The target is an ECF subfamily RNA polymerase sigma-70 factor from Paenibacillus.

Target sequence: MKGTAVPSEKNEMRDASKSLSFGEKTEILKRYEAFSYQIAHYLLQEERAAQSAAEGALLELYRSEEFFRLTAIQKGEYVRKVSMKHALLVRRQADTSRMRA

Starting nanobody (VHH) sequence: QVQLQESGGGLVQAGGSLRLSCAASGTDISYKIMGWYRQAPGKEREFVAAISSTGVTVYADSVKGRFTISRDNAKNTVYLQMNSLKPEDTAVYYCAVIRLRYSLLLAADYWGQGTQVTVSS

This is the structural model for those sequences.
């Protein structure tokens, strides 16, 4: 059972006008770093491409204020969606760099 | 033997614009995060902007809405469009190849030589 809610984030109301600090955002995103990479690697089967996709995904998540307001379960689903998107973007870039059949 | 060559710096009046370019050689930037840092005299080098291989951009709060990072992978080049410049933007600007470290810290693997930007009031 991965992604079970962490007690410290449960029950906390987030003020829509209050921004998280850099450190607070990075602490939250650390929980998903390996997950994002694993999704990208599953789709791309190549380390350099998977790393590139995960980096893009994590940067998108970092800048998303919506992501940080989600519950832990919703965050996991959001990370999966964004990681898949970036893996597909990387795949498309690789395809356009090669000669086509 | 990665080399990053910045250009486009200079002296400009407050409110003006400059466009910096960074031509890379010795590496294909297509899979890399590229970015810009700056260092004012007597200050630590600080992050300005980054762009991922997939086009995600991140900006320091101090430049958000005024600066735009972009890339042209076919030319192996990254750009920084700087609008509405202020005296506090005066610094040496460095192009960098960036990695996202374990703690989500953007860390430069390679630096350019820098280009001076001076904004007069």
């Amino acid at each position: 059972m991965k992604g079970t809610a962490v007690p410290s984030e449960k029950n906390e109301m987030r003020d829509a006008s209050k921004s998280l600090s850099f450190g607070e955002k990075t602490e939250i995103l650390k929980r998903y770093e390996a997950f994002s990479y694993q999704i990208a690697h599953y789709l791309l089967q190549e380390e350099r491409a998977a790393q590139s996709a995960a980096e893009g995904a994590l940067l998108e998540l970092y800048r998303s204020e919506e992501f940080f307001r989600l519950t832990a379960i919703q965050k996991g689903e959001y990370v999966r969606k964004v990681s898949m998107k970036h893996a597909l973007l990387v795949r498309r870039q690789a395809d356009t760099s090669r000669m086509r059949a | 033997q990665v080399q990053l060559q910045e250009s486009g710096g200079g002296l400009v009046q407050a409110g003006g614009s400059l466009r910096l370019s960074c031509a890379a050689s010795g590496t294909d930037i297509s899979y890399k995060i590229m970015g810009w840092y700056r260092q004012a005299p007597g200050k630590e080098r600080e992050f300005v902007a980054a762009i991922s291989s997939t086009g995600v951009t991140v900006y320091a709060d101090s430049v958000k809405g005024r600066f735009t990072i972009s890339r042209d992978n076919a030319k192996n080049t990254v750009y920084l469009q700087m609008n509405s410049l202020k005296p506090e933007d005066t610094a040496v600007y460095y192009c960098a190849v960036i990695r996202l470290r374990y703690s989500l810290l953007l860390a430069a693997d390679y630096w350019g030589q820098g280009t001076q930007v001076t904004v007069s009031s």

Every structure and binding effect here is a computed best guess, and nothing has been measured.

## Candidate 1: S53H

The S53H variant is predicted to be a far worse binder than the starting design, our first template. In CDR2, S53 hydrogen-bonds to target S52 and has a backbone hydrogen bond with target Q93. With histidine there, the nanobody cannot be placed reliably on the target, perhaps because the ring needs more room than this site offers.

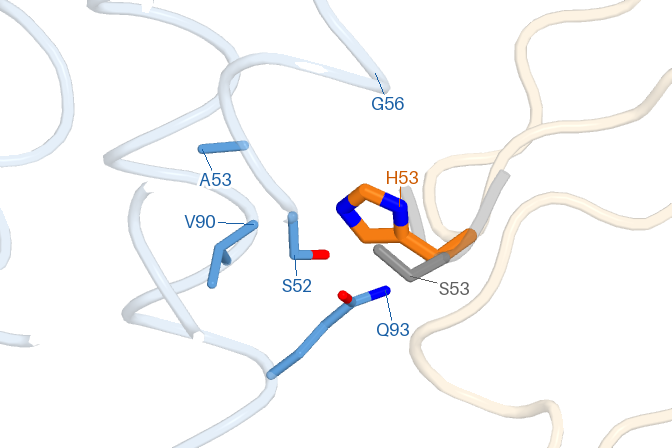
S53H beside target S52, V90 and Q93, with the old side chain in gray, the new one in orange and target residues in blue. Each close-up shows one of several predicted models, with close polar atoms joined by dashes; a bond that most other predictions lack is treated as absent in the text.

## Candidate 2: T54D

T54D renders the nanobody far less potent in predicted binding. This CDR2 threonine hydrogen-bonds to target H86 and rests against target L89. Aspartate keeps the bond but loses the packing, and a carboxylate may suit that partly nonpolar patch poorly. Although new contacts form with target F22 and E33, binder S53 loses its bond to target Q93, and binder L104 leaves target T26 and L29.

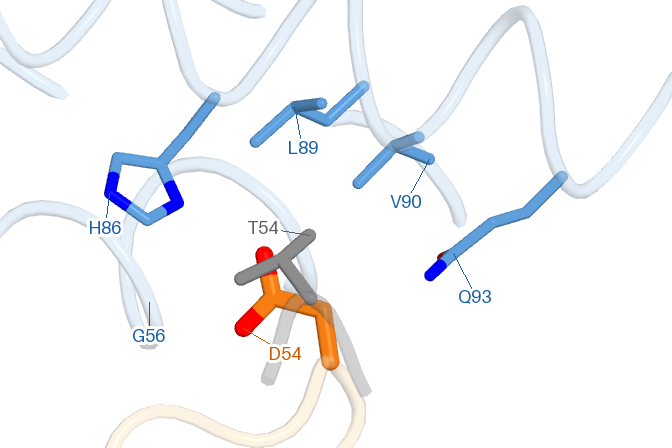
T54D with target H86, L89 and Q93.

## Candidate 3: T57W

Here is the call for T57W: predicted binding is about flat, so the template stays. In CDR2, a backbone hydrogen bond with target R63 gives way to tryptophan packing against the same arginine, while binder I33 slips off target L59. The gains and losses may roughly cancel.

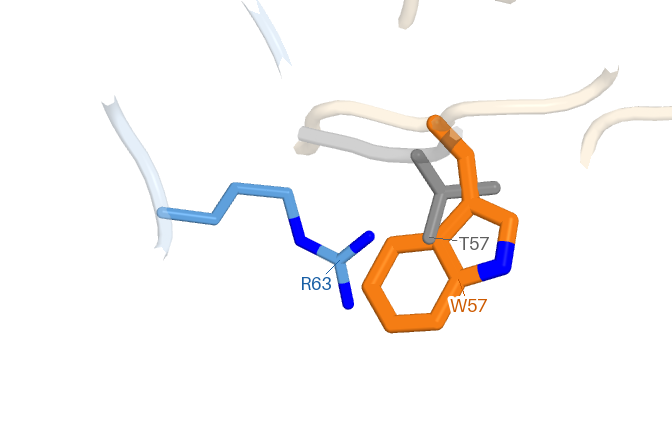
T57W next to target R63.

## Candidate 4: S53D

The S53D variant is modelled as a far worse binder than the template. Where serine bonds to target S52 and Q93, aspartate yields no trustworthy complex. Since histidine and aspartate both fail despite their different chemistry, the site probably needs something as compact as serine, or its particular hydrogen-bond geometry.

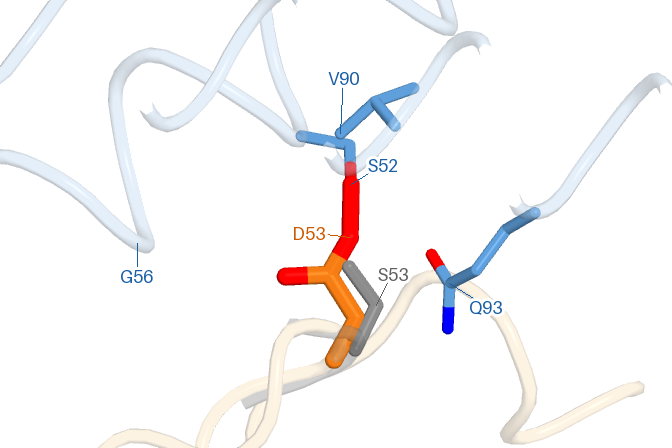
S53D among target S52, G56, V90 and Q93.

## Candidate 5: S52A

S52A leaves the nanobody less potent in computed binding. The binder's own S52, in CDR2, only grazes target G56 and L59, as does alanine. The differences lie elsewhere: binder V56 gains target H86, while binder L104 loses target T26, L29 and L58. The hydroxyl may help position the binding loops indirectly.

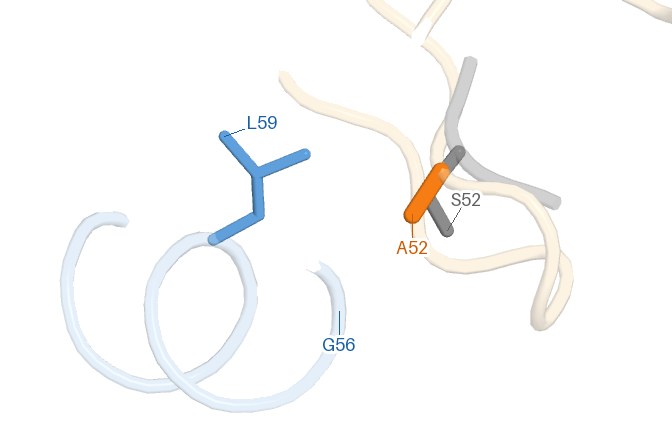
Binder mutation S52A near target G56 and L59.

## Candidate 6: L100F, L104F and L106R

For L100F, L104F and L106R together, predicted binding is up, and this CDR3 triple becomes the template. Binder F100 keeps leucine's contacts with target E55 and L58 and adds E33 and A54. Binder F104 retains target T26, L29 and L58, extends to L59 and Y62, and forms a backbone hydrogen bond with E33. Where binder L106 merely brushed target L59, arginine lies against target T26 and hydrogen-bonds to it and to the G23 backbone.

The nanobody also shifts. Its framework F47 meets target F22, its L105 meets target T26, and its Y102 gains a backbone hydrogen bond with target E33, while CDR2 gives up the bond to target Q93 and the packing on L89. Larger rings plausibly cover the target's hydrophobic helix faces better, but no single mutation can take the credit.

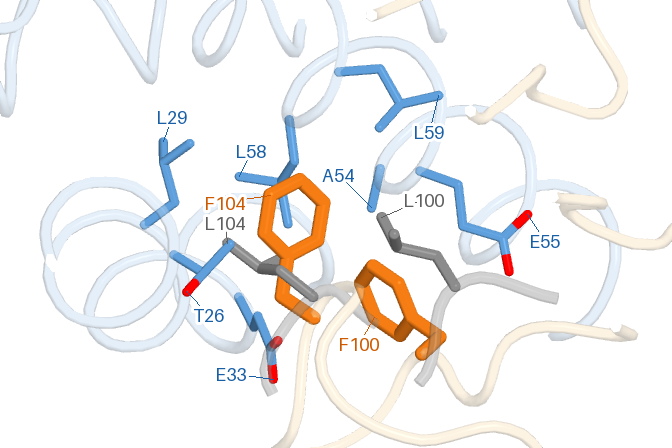
L104F and L100F against target T26, L29, E33, E55, L58 and L59.

## Candidate 7: V56L

The V56L variant is expected to bind worse than the new template. In CDR2, valine sits against target G56, L59 and E60. Leucine keeps the latter two but trades G56 for target R63, and binder R106 ends up near the similarly charged target K30. A glycine leaves a shallow hollow on a helix, which the shorter valine may fit better.

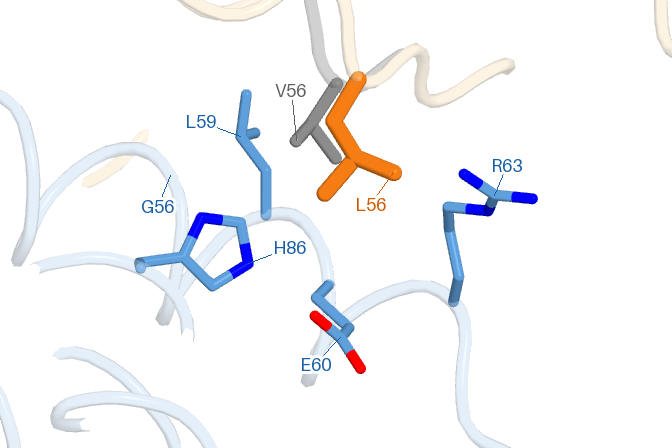
V56L with target G56, L59, E60 and R63.

## Candidate 8: I33P

I33P makes the nanobody more potent in predicted binding and joins the template. This CDR1 isoleucine contacts target E55 and L59, whereas proline keeps only E55. Binder F100 moves onto target L59 and off E33 and A54, binder L105 leaves target T26, and binder R106 nears target K30. These contacts do not clearly explain the gain, though removing a β-branched side chain might ease local crowding.

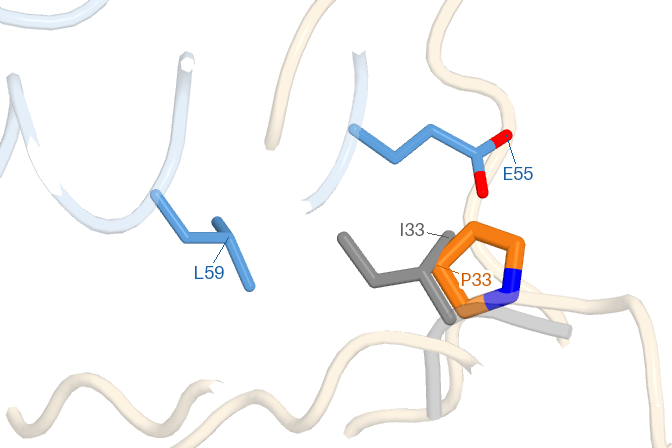
I33P beside target E55 and L59.

## Candidate 9: R101I

The call for R101I is that computed binding goes down. In CDR3, R101 only skims target E33 and Q51, and isoleucine skims just E33, so direct contacts explain little. Arginine may offer longer-range attraction to the glutamate, or simply tolerate solvent better than isoleucine.

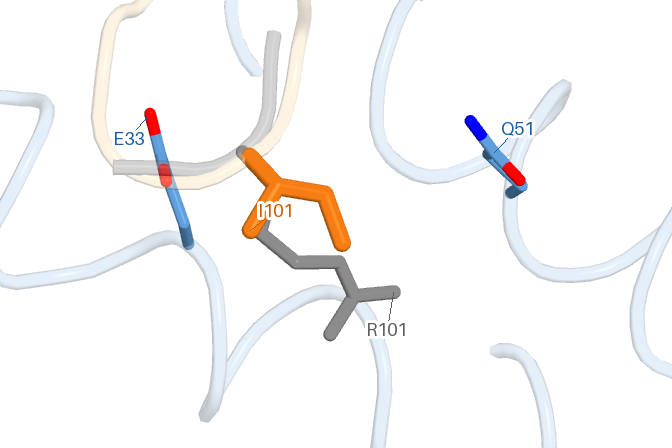
R101I near target E33 and Q51.

## Candidate 10: R106K

The R106K variant is predicted to be about as good a binder as the template, which keeps its arginine. R106 now lies along target F22, T26 and E27, forming a salt bridge with E27 but sitting near the positive K30. Lysine retains the packing on target F22 and T26 and drops both charge interactions, so the lost attraction and relieved repulsion may offset each other.

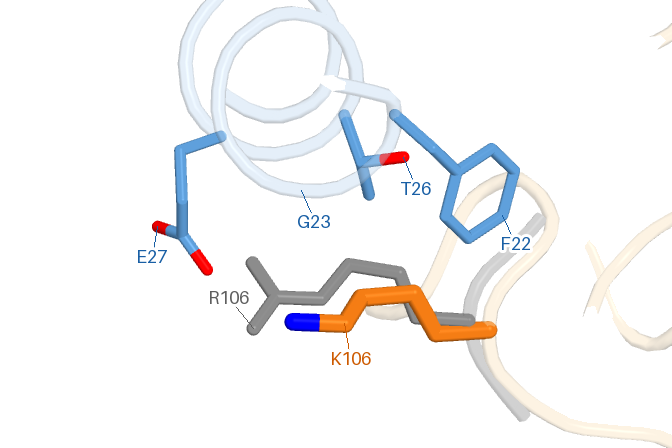
R106K with target F22, G23, T26 and E27.

## Candidate 11: Y31F

Y31F leaves the nanobody about equally potent in modelled binding and is not carried forward. Either ring at this CDR1 position leans on target R48, suggesting that the aromatic surface supplies the contact and the hydroxyl adds little.

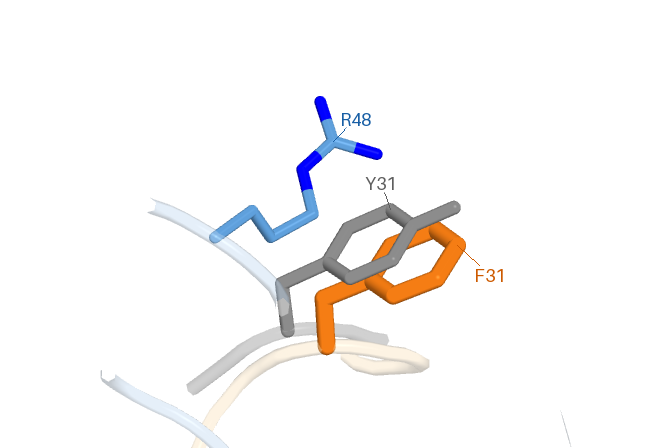
Y31F alongside target R48.

## Candidate 12: V56F

With V56F, predicted binding is down. Phenylalanine keeps target L59 and E60 and reaches R63 and H86, but loses G56, while binder R106 stops packing against target E27. Both larger replacements for valine give up the target glycine, so a close fit there seems to matter more than a longer reach.

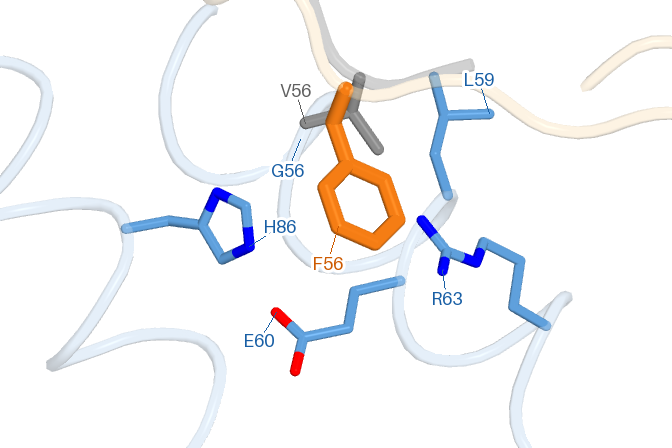
V56F among target G56, L59, E60, R63 and H86.

## Candidate 13: R101Y, S103N and R106Y

The variant carrying R101Y, S103N and R106Y is computed to be a far worse binder than the template. Binder R101 and S103 had only glancing contacts around target E33, but R106 held target F22, T26 and E27. Neither tyrosine finds a stable partner, and N103 just grazes target T26.

The CDR3 rings are disturbed too: F100 exchanges target L59 for A54, and F104 loses target T26 and Y62. Losing the anchor at binder position 106 could loosen the loop, though R101I suggests that replacing R101 carries its own cost.

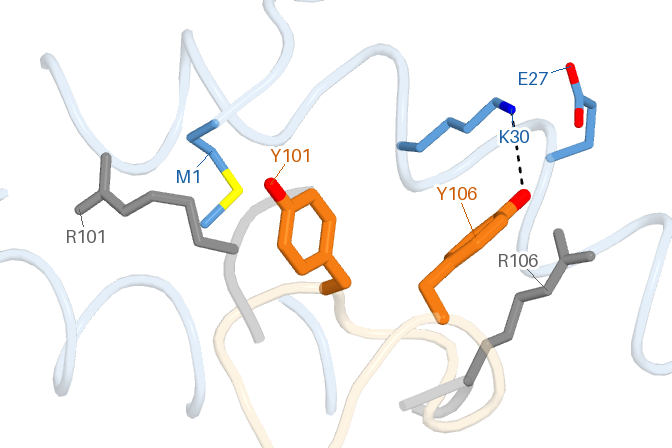
R106Y and R101Y with target M1, E27 and K30, the template being overlaid on the variant's pose.

## Candidate 14: Y31Q, P33Y and R106I

Y31Q, P33Y and R106I render the nanobody far less potent in predicted binding, and no dependable binding mode emerges. The mutations remove the ring against target R48, put a bulky residue where proline meets target E55, and take away the charge paired with target E27. Any of these could hurt, and their effects cannot be separated here.

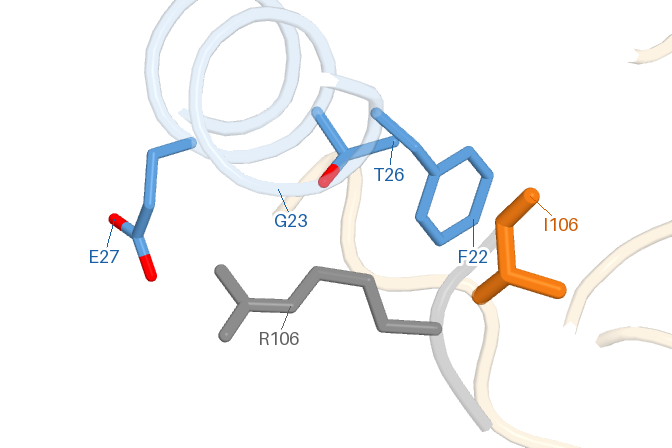
R106I near target F22, T26 and E27, with the variant overlaid on the template's pose.

## Candidate 15: P33L

Here is the call for P33L: expected binding is roughly flat, and proline stays. Leucine keeps target E55 and adds L59. Binder F100 returns from target L59 to E33 and A54, and binder L105 regains target T26. This resembles the isoleucine arrangement, so proline's earlier gain probably owes more to removing isoleucine's particular shape than to rigidity or rearranged contacts.

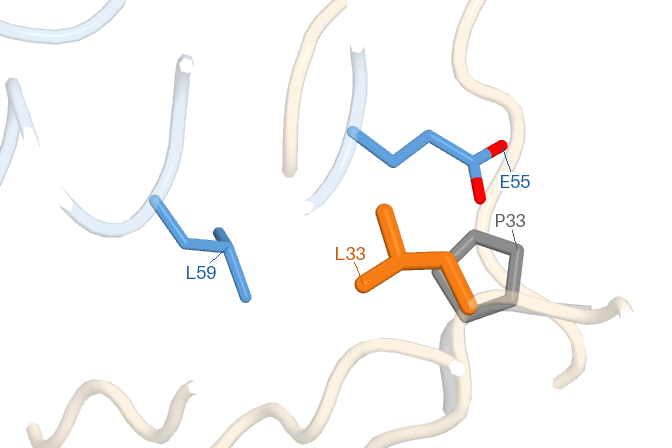
P33L beside target E55 and L59.

## Candidate 16: S53A, Y102F and L105D

The variant with S53A, Y102F and L105D is predicted to bind far worse than the template, giving no credible complex. Alanine removes the hydroxyl at a position that bonds to target S52, whereas phenylalanine should still permit the backbone bond with target E33. Aspartate puts a charge where binder L105 nestles among target F22, L59 and Y62. That looks costly, but binder position 53 is also sensitive, so the blame remains uncertain.

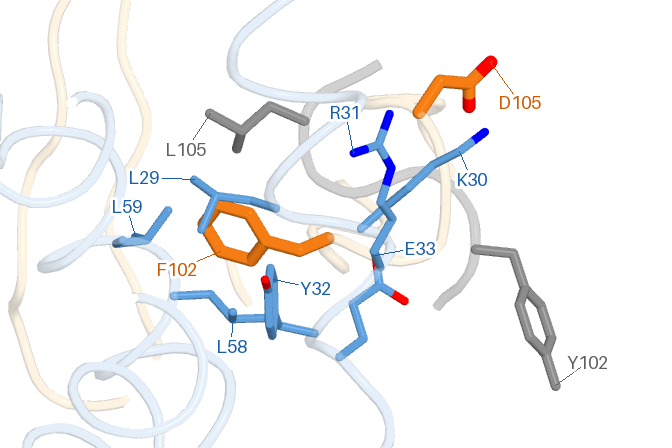
Y102F and L105D near target L29, E33, L58 and L59, with the variant overlaid on the template's pose.

## Candidate 17: Y102F

Y102F alone makes the nanobody neither clearly more nor less potent in computed binding, so tyrosine remains. The backbone hydrogen bond with target E33 survives, as it needs no side-chain hydroxyl. Binder R106 moves away from target K30 without evident benefit. This points to S53A, L105D or both as the previous candidate's likely problem.

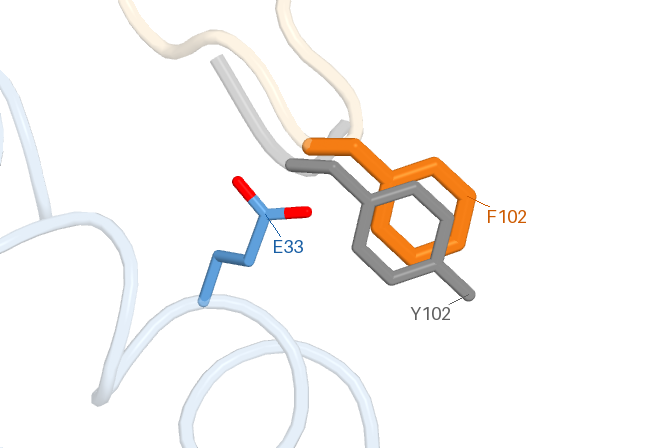
Y102F next to target E33.

## Candidate 18: T54Y

For T54Y, predicted binding is up, and the mutation enters the template. By this stage, threonine only brushes target S52, G56 and V90. Tyrosine packs against those residues as well as target H86 and Q93, and hydrogen-bonds to H86. Its ring appears to fill space between helices while supplying a neutral polar group. Aspartate also bonded to target H86, on the starting template, so that bond alone is unlikely to be enough.

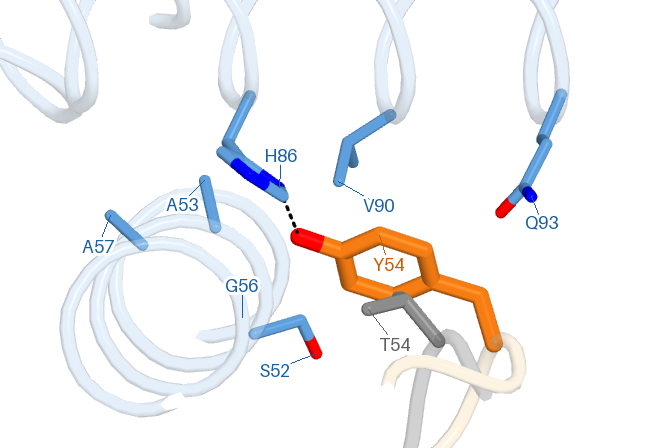
T54Y among target S52, G56, H86, V90 and Q93.

## Candidate 19: R101L, S103Q and L105R

The variant combining R101L, S103Q and L105R is modelled as a far worse binder than the template and finds no convincing placement. Binder R101 and S103 lightly touch the area around target E33, whereas L105 is packed against target F22, T26, L59 and Y62. Forcing arginine into that largely hydrophobic site is a plausible cause, although losing R101 or changing S103 may contribute.

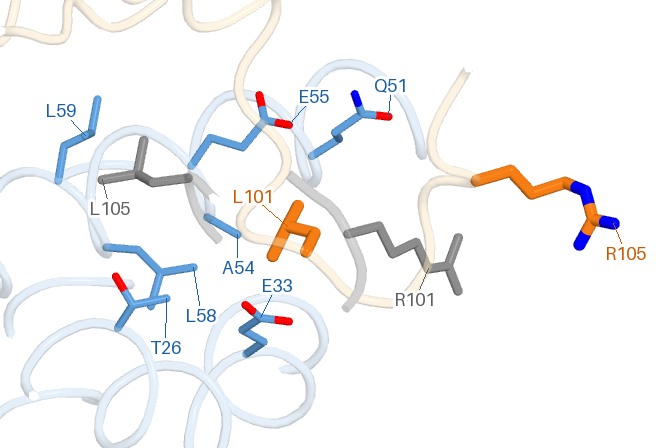
R101L and L105R with target T26, E33, E55, L58 and L59.

## The resulting design and what the target favors

The best design is candidate 18, which carries I33P, T54Y, L100F, L104F and L106R. It is predicted to bind far better than the starting nanobody, with a confidently modelled interface.

Final sequence: QVQLQESGGGLVQAGGSLRLSCAASGTDISYKPMGWYRQAPGKEREFVAAISSYGVTVYADSVKGRFTISRDNAKNTVYLQMNSLKPEDTAVYYCAVIRFRYSFLRAADYWGQGTQVTVSS

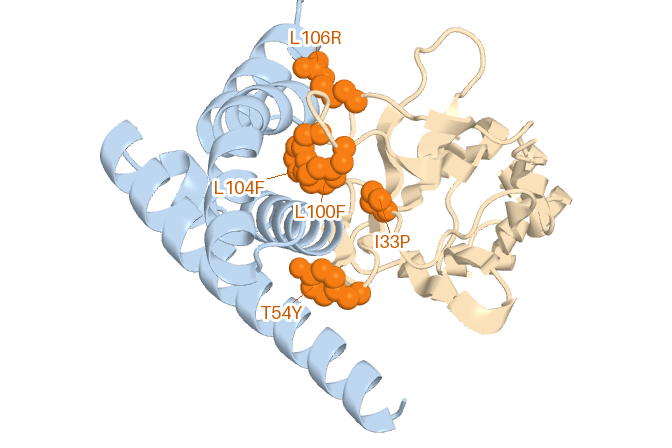
The whole final complex, with the target in pale blue, the binder in pale orange and side chains that differ from the start as orange spheres.

The predictions favor a hydrophobic CDR3 spread over target F22, T26, L29, L58, L59 and Y62. Binder F100, F104 and L105 carry that surface, supported by framework F47. At its edge, binder position 106 suits a long, positive side chain, either arginine or lysine. The two CDR3 phenylalanines and R106 are supported as a set, since they arrive together.

In CDR2, the predictions favor serine at 53, a compact valine at 56 against target G56, and tyrosine at 54 reaching target H86 and V90. Binder S52 and R101 are worth keeping despite their sparse contacts. Other binder positions allow more freedom: tyrosine or phenylalanine at 31 and 102, proline or leucine in preference to isoleucine at 33, and threonine or tryptophan at 57, at least on the starting template.

The predictions argue against bulk or charge at binder position 53, aspartate at 54 and larger side chains at 56. Charge at 105 also looks risky, although that evidence comes only from combined mutations.